# A nanobody against a DUF4174 domain

The starting design was a 113-residue nanobody, modelled against a helix, neighbouring strands and loops of a DUF4174 domain-containing protein from Ferruginibacter sp.

Target sequence: MNQMIFFSTMIVCLSGIVSSDTDKRQLLLFTQNKDTGLAEKQLAIWTEAQAEMQERDLTITVIAGNELLYKKYKVDSQTDFTVILLGKDGIEKLRTQNLLTANKLFALIDAMPMRRQEMRKKEKNQ

Starting binder: DVQLQASGGGSVQAGGSLRLSCVASQNISNFNFMGWYRQVPGSQRERVALIFQQTLLYAGSVEGRFTISRDNAKNSIYLQMNNLKPEDSAVYYCRAYAGGDYWGQGTQVTVSS

Structure prediction before any mutation:
Amino acid sequence: MNQMIFFSTMIVCLSGIVSSDTDKRQLLLFTQNKDTGLAEKQLAIWTEAQAEMQERDLTITVIAGNELLYKKYKVDSQTDFTVILLGKDGIEKLRTQNLLTANKLFALIDAMPMRRQEMRKKEKNQ
Amino acid sequence: DVQLQASGGGSVQAGGSLRLSCVASQNISNFNFMGWYRQVPGSQRERVALIFQQTLLYAGSVEGRFTISRDNAKNSIYLQMNNLKPEDSAVYYCRAYAGGDYWGQGTQVTVSS
Repeated sequence: MNQMIFFSTMIVCLSGIVSSDTDKRQLLLFTQNKDTGLAEKQLAIWTEAQAEMQERDLTITVIAGNELLYKKYKVDSQTDFTVILLGKDGIEKLRTQNLLTANKLFALIDAMPMRRQEMRKKEKNQ
Repeated sequence: DVQLQASGGGSVQAGGSLRLSCVASQNISNFNFMGWYRQVPGSQRERVALIFQQTLLYAGSVEGRFTISRDNAKNSIYLQMNNLKPEDSAVYYCRAYAGGDYWGQGTQVTVSS
């Protein structure tokens, strides 16, 4: 089985792509299809805090039934609900099977060195 | 308050298609998420499809057969259901979050072999 990601004929220029920090922090919400209400409650929490989420460069990805992603992030497929926070460096910063309140999420992010640097830059540009 | 009215259910033979519609009483461009859920009597309600921002999510059992979409101009979301199977028989509900959690009335889908 050939790896299609690395086609020399298709000019796959992965070596030419600088693997760097993203400009977004990622919230990965893993959920089962049964209606437990946890995923919906979590989305409602984040939606109600949308301005504060955007100010911290957060994006949300909802995952259900994607076996490759469950395996990649080592999420137990029998667990109804898992939230993972990835920093801008792509590194996992938080994992929980409980609702993640906006206050807890923002306190965690605001304590990160990169976030503190971002806030200092915004104050200087003011 | 938001009112949601679901329609388009009915009876169809296996392999057939149905299109469900859900009309909202106000502009859906501000809605945070919208989705379709289904329930068979005696079972827990399950998520069928969800729109959250630019993300479309499907239950594994319907992926490739069902398509959720929305039309902001008509304040509507849709569920196109193709290649229907008897196990798709259920009451289907639309749901929206828009500063509150709102559910439409159910519409029955019955798929016979």

Nothing was measured in a laboratory: the structures were predicted, and each effect was judged from a computed assessment of the interface. Numbering is sequential along each chain, and residues belong to the binder unless marked as the target's.

Arg47 and Arg95 formed salt bridges with target Glu40, to which Tyr37 hydrogen-bonded. Phe33 and Phe52 lay against target Leu43, while Tyr97 and Leu57 reached the helix and a strand, respectively.

## The CDR loops along the helix and strand

The first candidate combined L57I and Y97E. Leu57 had touched target Val62, while Tyr97 had met target Ala44 and hydrogen-bonded to target Glu48. The predicted complex was about as tight as the starting one, which was retained. Ile57 still reached target Val62. Glu97 kept target Ala44 but brought a like charge near target Glu48, and the contacts do not explain why this was tolerated.

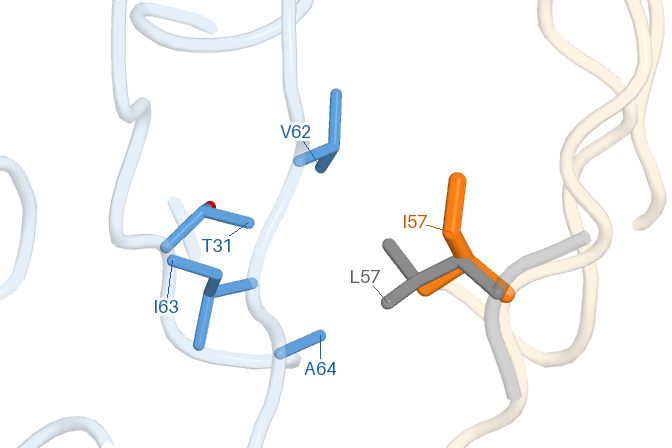
L57I near target Val62 and Ala64, with the old side chain gray, the new one orange and target residues blue. Throughout, dashed lines are the polar contacts of just the one model drawn; the discussion ignores those that don't recur across predictions.

L50S and Y97W changed a leucine that grazed target Leu43 and the same tyrosine. They rendered the modelled binder less sticky toward the target. The binder shifted, Ser50 made no steady contact, and Trp97 met target Lys41 instead. The larger ring may have fitted poorly, or Leu50 may have helped seat the binder.

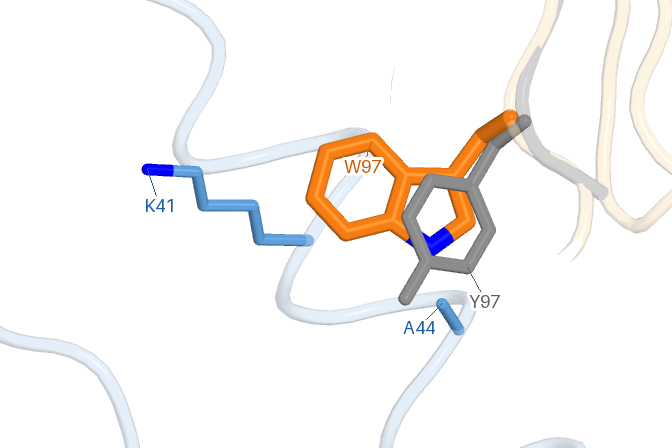
Y97W with target Lys41 and Ala44, the old binder laid onto the new pose.

Next came N32L and A59V, at residues touching target Thr47 and target Asn33, respectively. This variant was predicted to lose affinity. Both contacts survived and Leu32 added target Leu43, but Tyr97 no longer rested against target Glu48. Added bulk may have disturbed the fit along the helix.

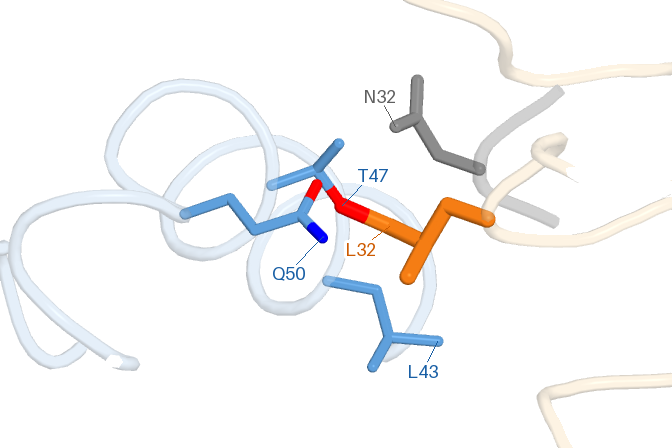
N32L beside target Leu43, Thr47 and Gln50.

N32T and L57R altered the residues lying against target Thr47 and Val62. They left the computed hold about as it was. Both contacts remained, and Arg57 hydrogen-bonded to the backbone of target Val62. That gain was perhaps offset as Phe33 left target Leu43 and Tyr97 eased away from target Glu48.

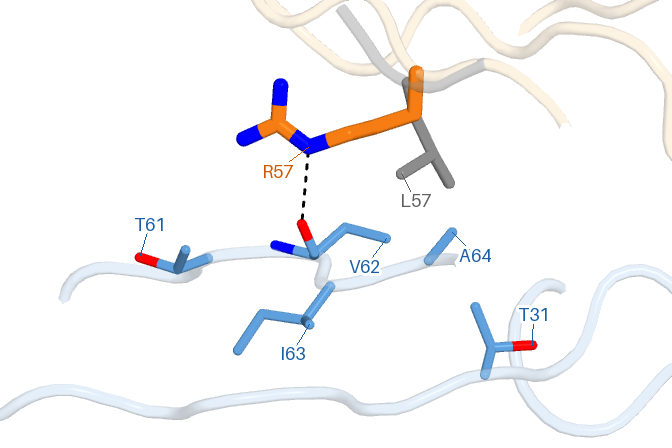
L57R near target Thr31, Val62 and Ala64.

N32G removed the side chain touching target Thr47, and A98K changed a residue with no steady contact. The complex was predicted to be tighter, and this became the best design so far. Gly32 only brushed target Thr47, and Lys98 found no steady partner. Tyr97 now reached target Thr47 and Thr55 reached target Val62, although Ala59 left target Asn33. Glycine may have let the binder settle, but neither mutation was tested alone.

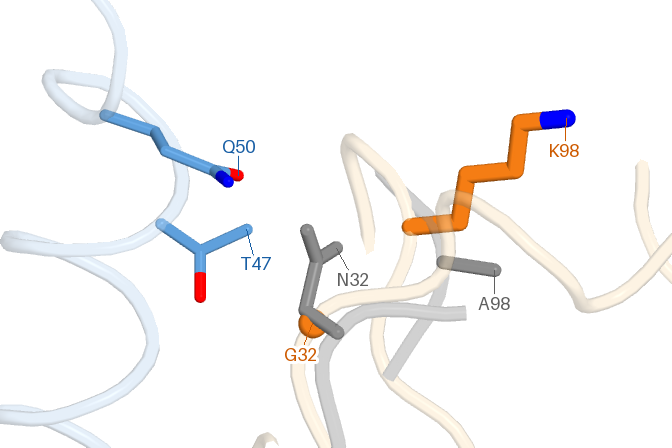
N32G and A98K, with target Thr47 and Gln50.

## The hydrophobic patch and its borders

F52Y and Y97M replaced the ring on target Leu43 and Ile60 and the ring spanning target Ala44, Thr47 and Glu48. The binder was computed to be less sticky than the best design so far. Tyr52 preserved its predecessor's contacts, but Met97 retained only target Ala44. Reduced coverage of the helix, or a hydroxyl in a nonpolar patch, could account for the loss.

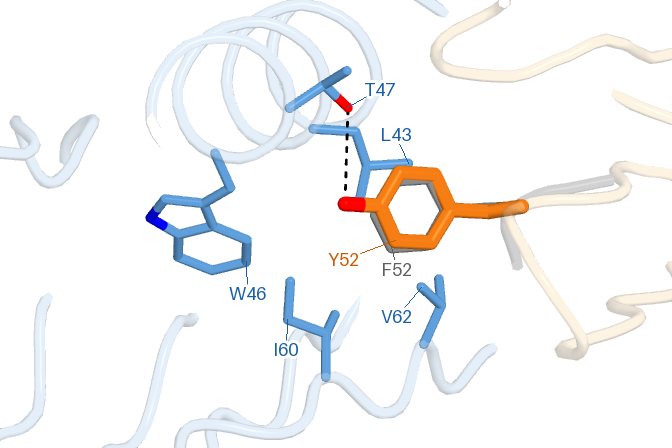
F52Y among target Leu43, Trp46, Ile60 and Val62.

G32E and T55L changed the glycine near target Thr47 and the threonine on target Val62. The variant lost much of its predicted affinity. Glu32 sat near the like-charged target Glu48, and Leu55 only skimmed target Phe7, Leu43 and Val62. The binder shifted, separating Phe33 from target Leu43 and Phe52 from target Ile60. Repulsion and crowding were both plausible causes.

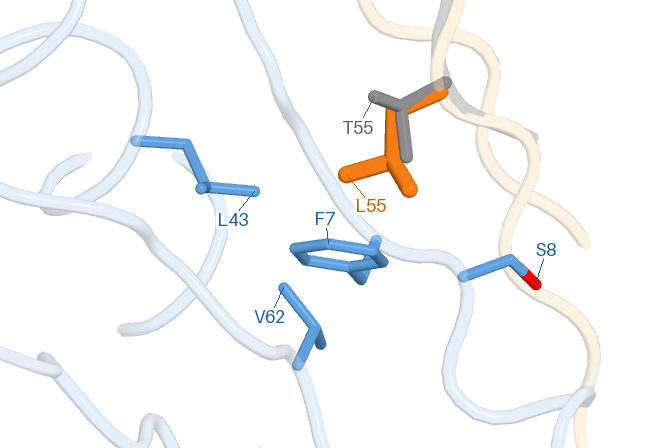
T55L with target Phe7, Leu43 and Val62, the old binder laid onto the new pose.

N30T changed a residue without steady contact, and T55S trimmed the threonine on target Val62. The modelled hold tightened, and both mutations were carried forward. Ser55 kept its contact and hydrogen-bonded to the backbone of target Val62, while Arg47 gained a salt bridge with target Asp35. Thr30 made no steady contact, so the likelier explanation was that the smaller serine could bring its hydroxyl to the strand.

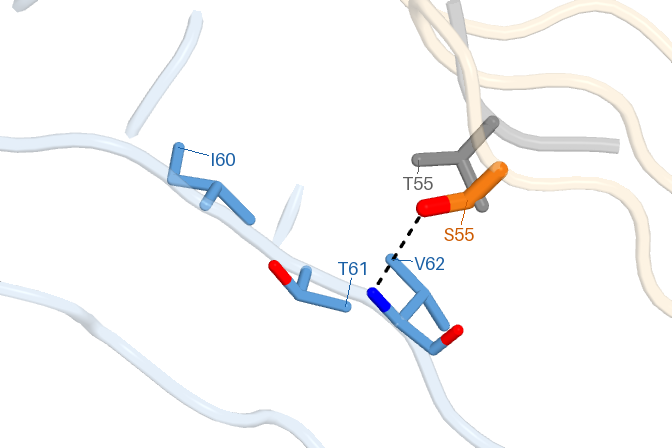
T55S beside target Ile60, Thr61 and Val62.

G32Q and Y97V altered the glycine by target Thr47 and the tyrosine stretching from target Ala44 to Glu48. The resulting complex was expected to be far looser than with the best design so far. Gln32 touched target Thr47, but Val97 had no steady partner and Ser55 lost target Val62. Valine was probably too short, and glutamine may have displaced the binder.

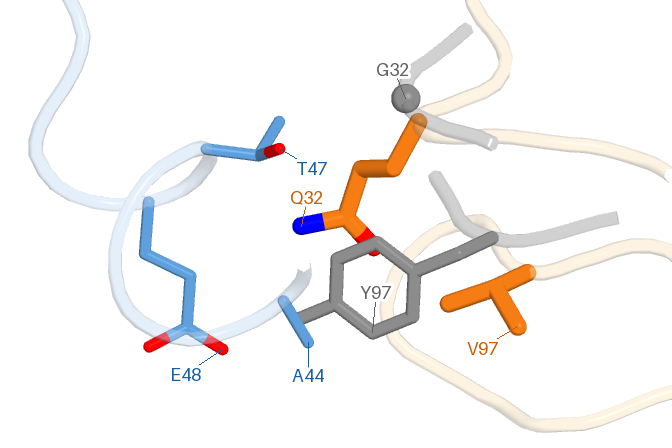
Y97V and G32Q facing target Ala44, Thr47 and Glu48.

F33R and F52R replaced both rings on target Leu43, which also touched target Glu40 and Ile60, respectively. They rendered the binder far less sticky in the prediction. No reliable binding arrangement emerged, so new contacts could not be assigned. Burying charged groups against a leucine would probably be costly.

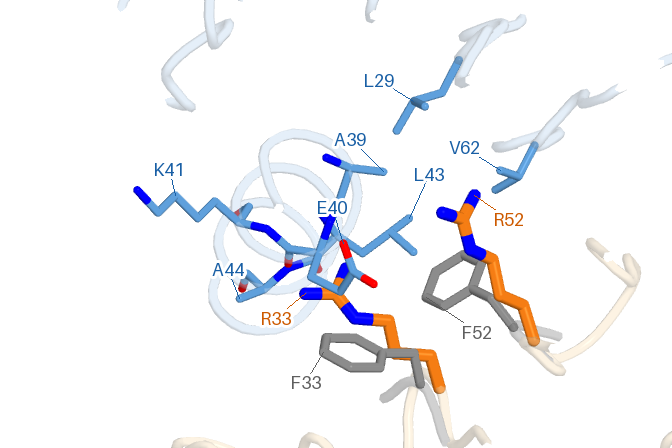
F33R and F52R near target Glu40, Leu43 and Val62, the variant laid onto the earlier design's pose.

G32T and F52V changed the glycine grazing target Thr47 and the ring bridging target Leu43 and Ile60. Predicted affinity fell steeply. The binder shifted: Thr32 met target Ala44 and Thr47, Val52 kept only target Leu43, and Ser55 left the strand. Valine seemed too short to span the patch, although losing glycine may also have mattered.

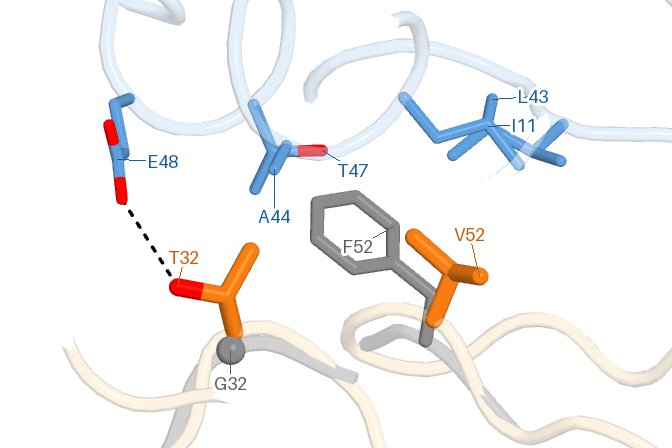
F52V and G32T with target Leu43, Ala44 and Thr47, the old binder laid onto the new pose.

F52L and L57I changed that bridging ring and the leucine now touching target Val62 and Ala64. They left the computed hold much looser. Leu52 lost target Ile60, Ile57 lost target Ala64, and the Ser55 hydrogen bond disappeared. Since L57I had been tolerated in the first candidate, the missing ring was the likelier cause.

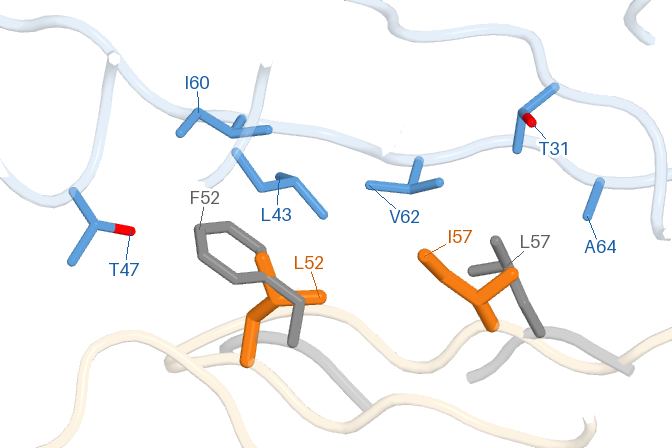
F52L and L57I near target Leu43, Ile60, Val62 and Ala64.

F52N was paired with R95Y, replacing the ring on target Leu43 and Ile60 and an arginine salt-bridged to target Glu40. The complex was predicted to be far looser. In a shifted pose, Asn52 made no steady contact and Tyr95 merely grazed target Glu40. A nonpolar contact and a charge pair had vanished together, and either could have been responsible.

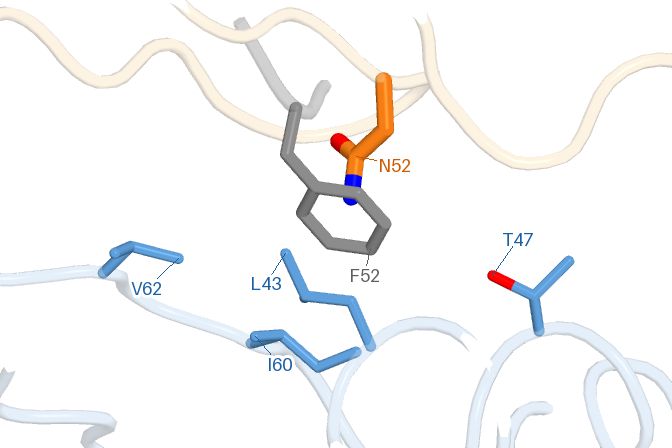
F52N facing target Leu43, Thr47, Ile60 and Val62.

## The rim and the centre of the site

G99S changed a glycine in glancing contact with target Glu48. The modelled binder was about as sticky as before, and the mutation was not kept. Ser99 made the same faint contact, suggesting that its hydroxyl found little to do at this edge.

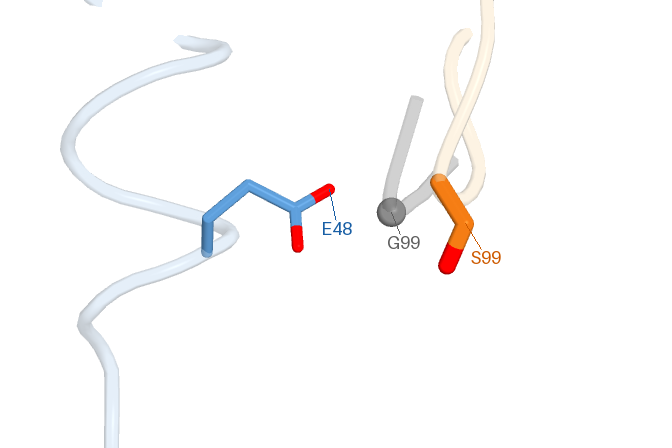
G99S near target Glu48.

L57W replaced the leucine on target Val62 and Ala64. The variant gained predicted affinity and became the best design so far. Trp57 kept those partners, added target Thr31, Gln32, Asn33 and Ile63, and hydrogen-bonded to the backbone of target Thr31. As the sole mutation, it earned the credit, probably because its broad indole covered strand and loop together.

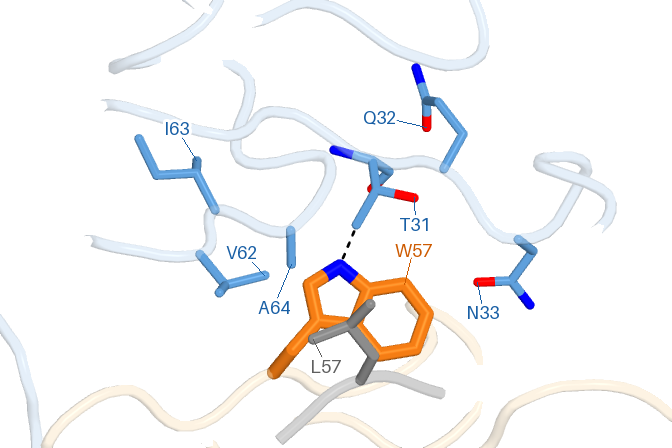
L57W among target Thr31, Gln32, Asn33, Val62, Ile63 and Ala64.

F33L exchanged the ring lying on target Glu40 and Leu43. It left the predicted hold far looser. Leu33 still touched both and made a backbone hydrogen bond to target Thr47, but the binder shifted and Trp57 lost its hydrogen bond to target Thr31. Hydrophobicity alone seemed insufficient, and the ring's shape probably set the binder's orientation.

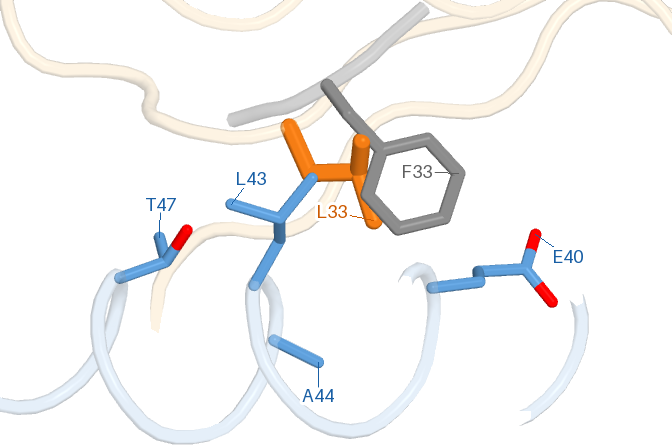
F33L beside target Glu40, Leu43, Ala44 and Thr47.

F33N and Y58G removed the same ring and a tyrosine that brushed target Ala64. The computed complex was much looser. Asn33 of the binder hydrogen-bonded to the backbone of target Glu40 but missed target Leu43, and Gly58 made no steady contact. The pose moved, breaking the Ser55 and Trp57 hydrogen bonds. Given the previous candidate, losing Phe33 could explain this.

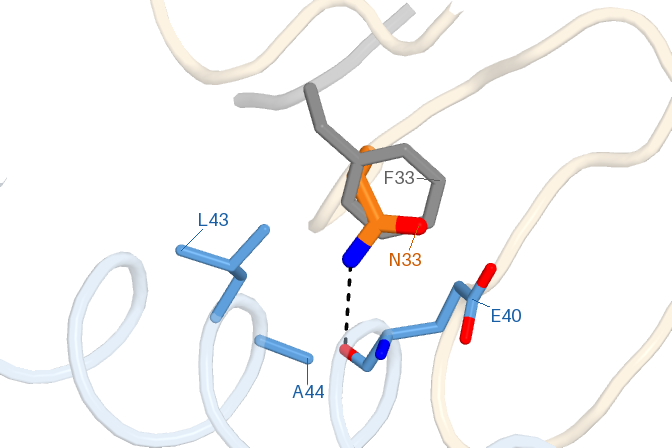
F33N near target Glu40, Leu43 and Ala44.

L56I and Y97F changed a leucine skimming target Val62 and the tyrosine hydrogen-bonded to target Glu48. Predicted stickiness stayed about the same, and neither was adopted. Ile56 remained peripheral, while Phe97 covered target Ala44, Thr47 and Glu48 without the hydrogen bond. The ring apparently mattered more than its hydroxyl.

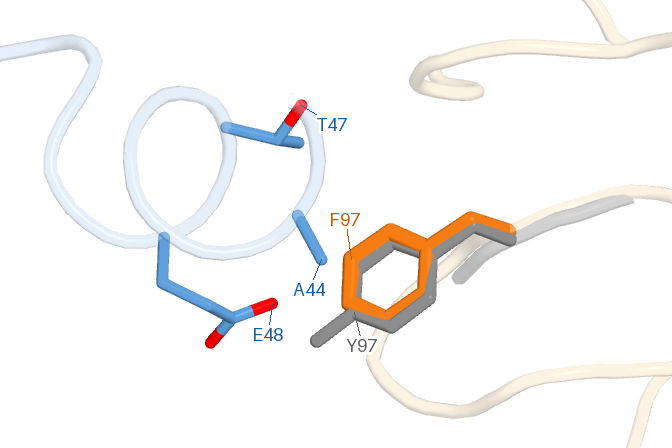
Y97F against target Ala44, Thr47 and Glu48.

W57S and Y58Q replaced the indole spanning strand and loop and the tyrosine near target Ala64. The variant was predicted to lose affinity. Ser57 touched only target Val62, and Gln58 grazed target Ala64 and Gly65. New hydrogen bonds from Glu46 and Arg47 to the target loop apparently could not replace the tryptophan's coverage.

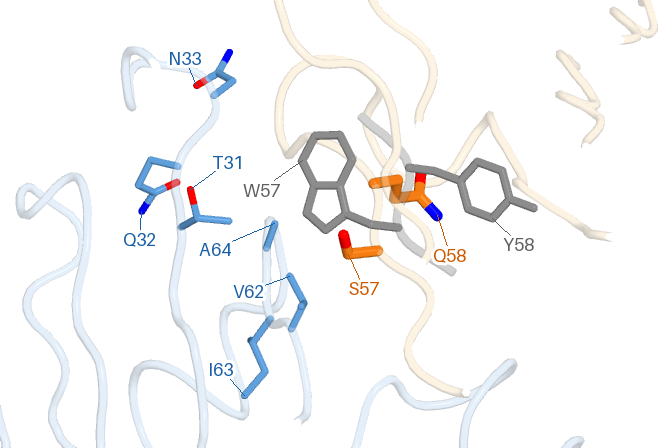
W57S and Y58Q near target Thr31, Asn33, Val62 and Ala64.

## What the target wants from a binder

The best design overall carried N30T, N32G, T55S, L57W and A98K. It was predicted to bind far more tightly than the start, with a confidently modelled interface.

Final binder: DVQLQASGGGSVQAGGSLRLSCVASQNISTFGFMGWYRQVPGSQRERVALIFQQSLWYAGSVEGRFTISRDNAKNSIYLQMNNLKPEDSAVYYCRAYKGGDYWGQGTQVTVSS

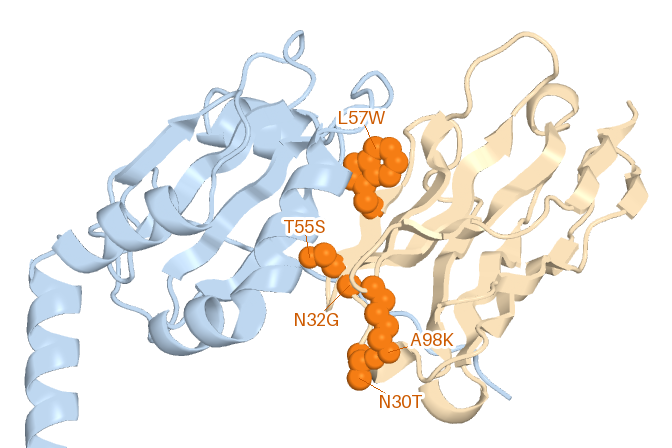
The final complex, with the target pale blue, the binder pale orange and the side chains that differ from the start as orange spheres.

The predictions favored phenylalanines at binder positions 33 and 52, covering target Leu43 and reaching target Ile60. Every candidate that replaced either fared worse, although only position 33 was tested alone. Along the strand, they favored a small hydrogen-bonding serine at 55 and a broad tryptophan at 57.

Tyr37, Arg47 and Arg95 supplied polar and positive partners for target Glu40, with Arg47 also reaching target Asp35, though their separate contributions were not tested. Tyrosine or phenylalanine at 97 suited the helix around target Ala44, Thr47 and Glu48. Tryptophan, methionine and valine there appeared only in weaker pairs, while glutamate was unexpectedly tolerated.

The models argued against charged or smaller side chains on the Leu43 patch of the target and, less certainly, against bulk at binder positions 32 and 55. New contacts generally failed to compensate when they came with a shift away from this arrangement.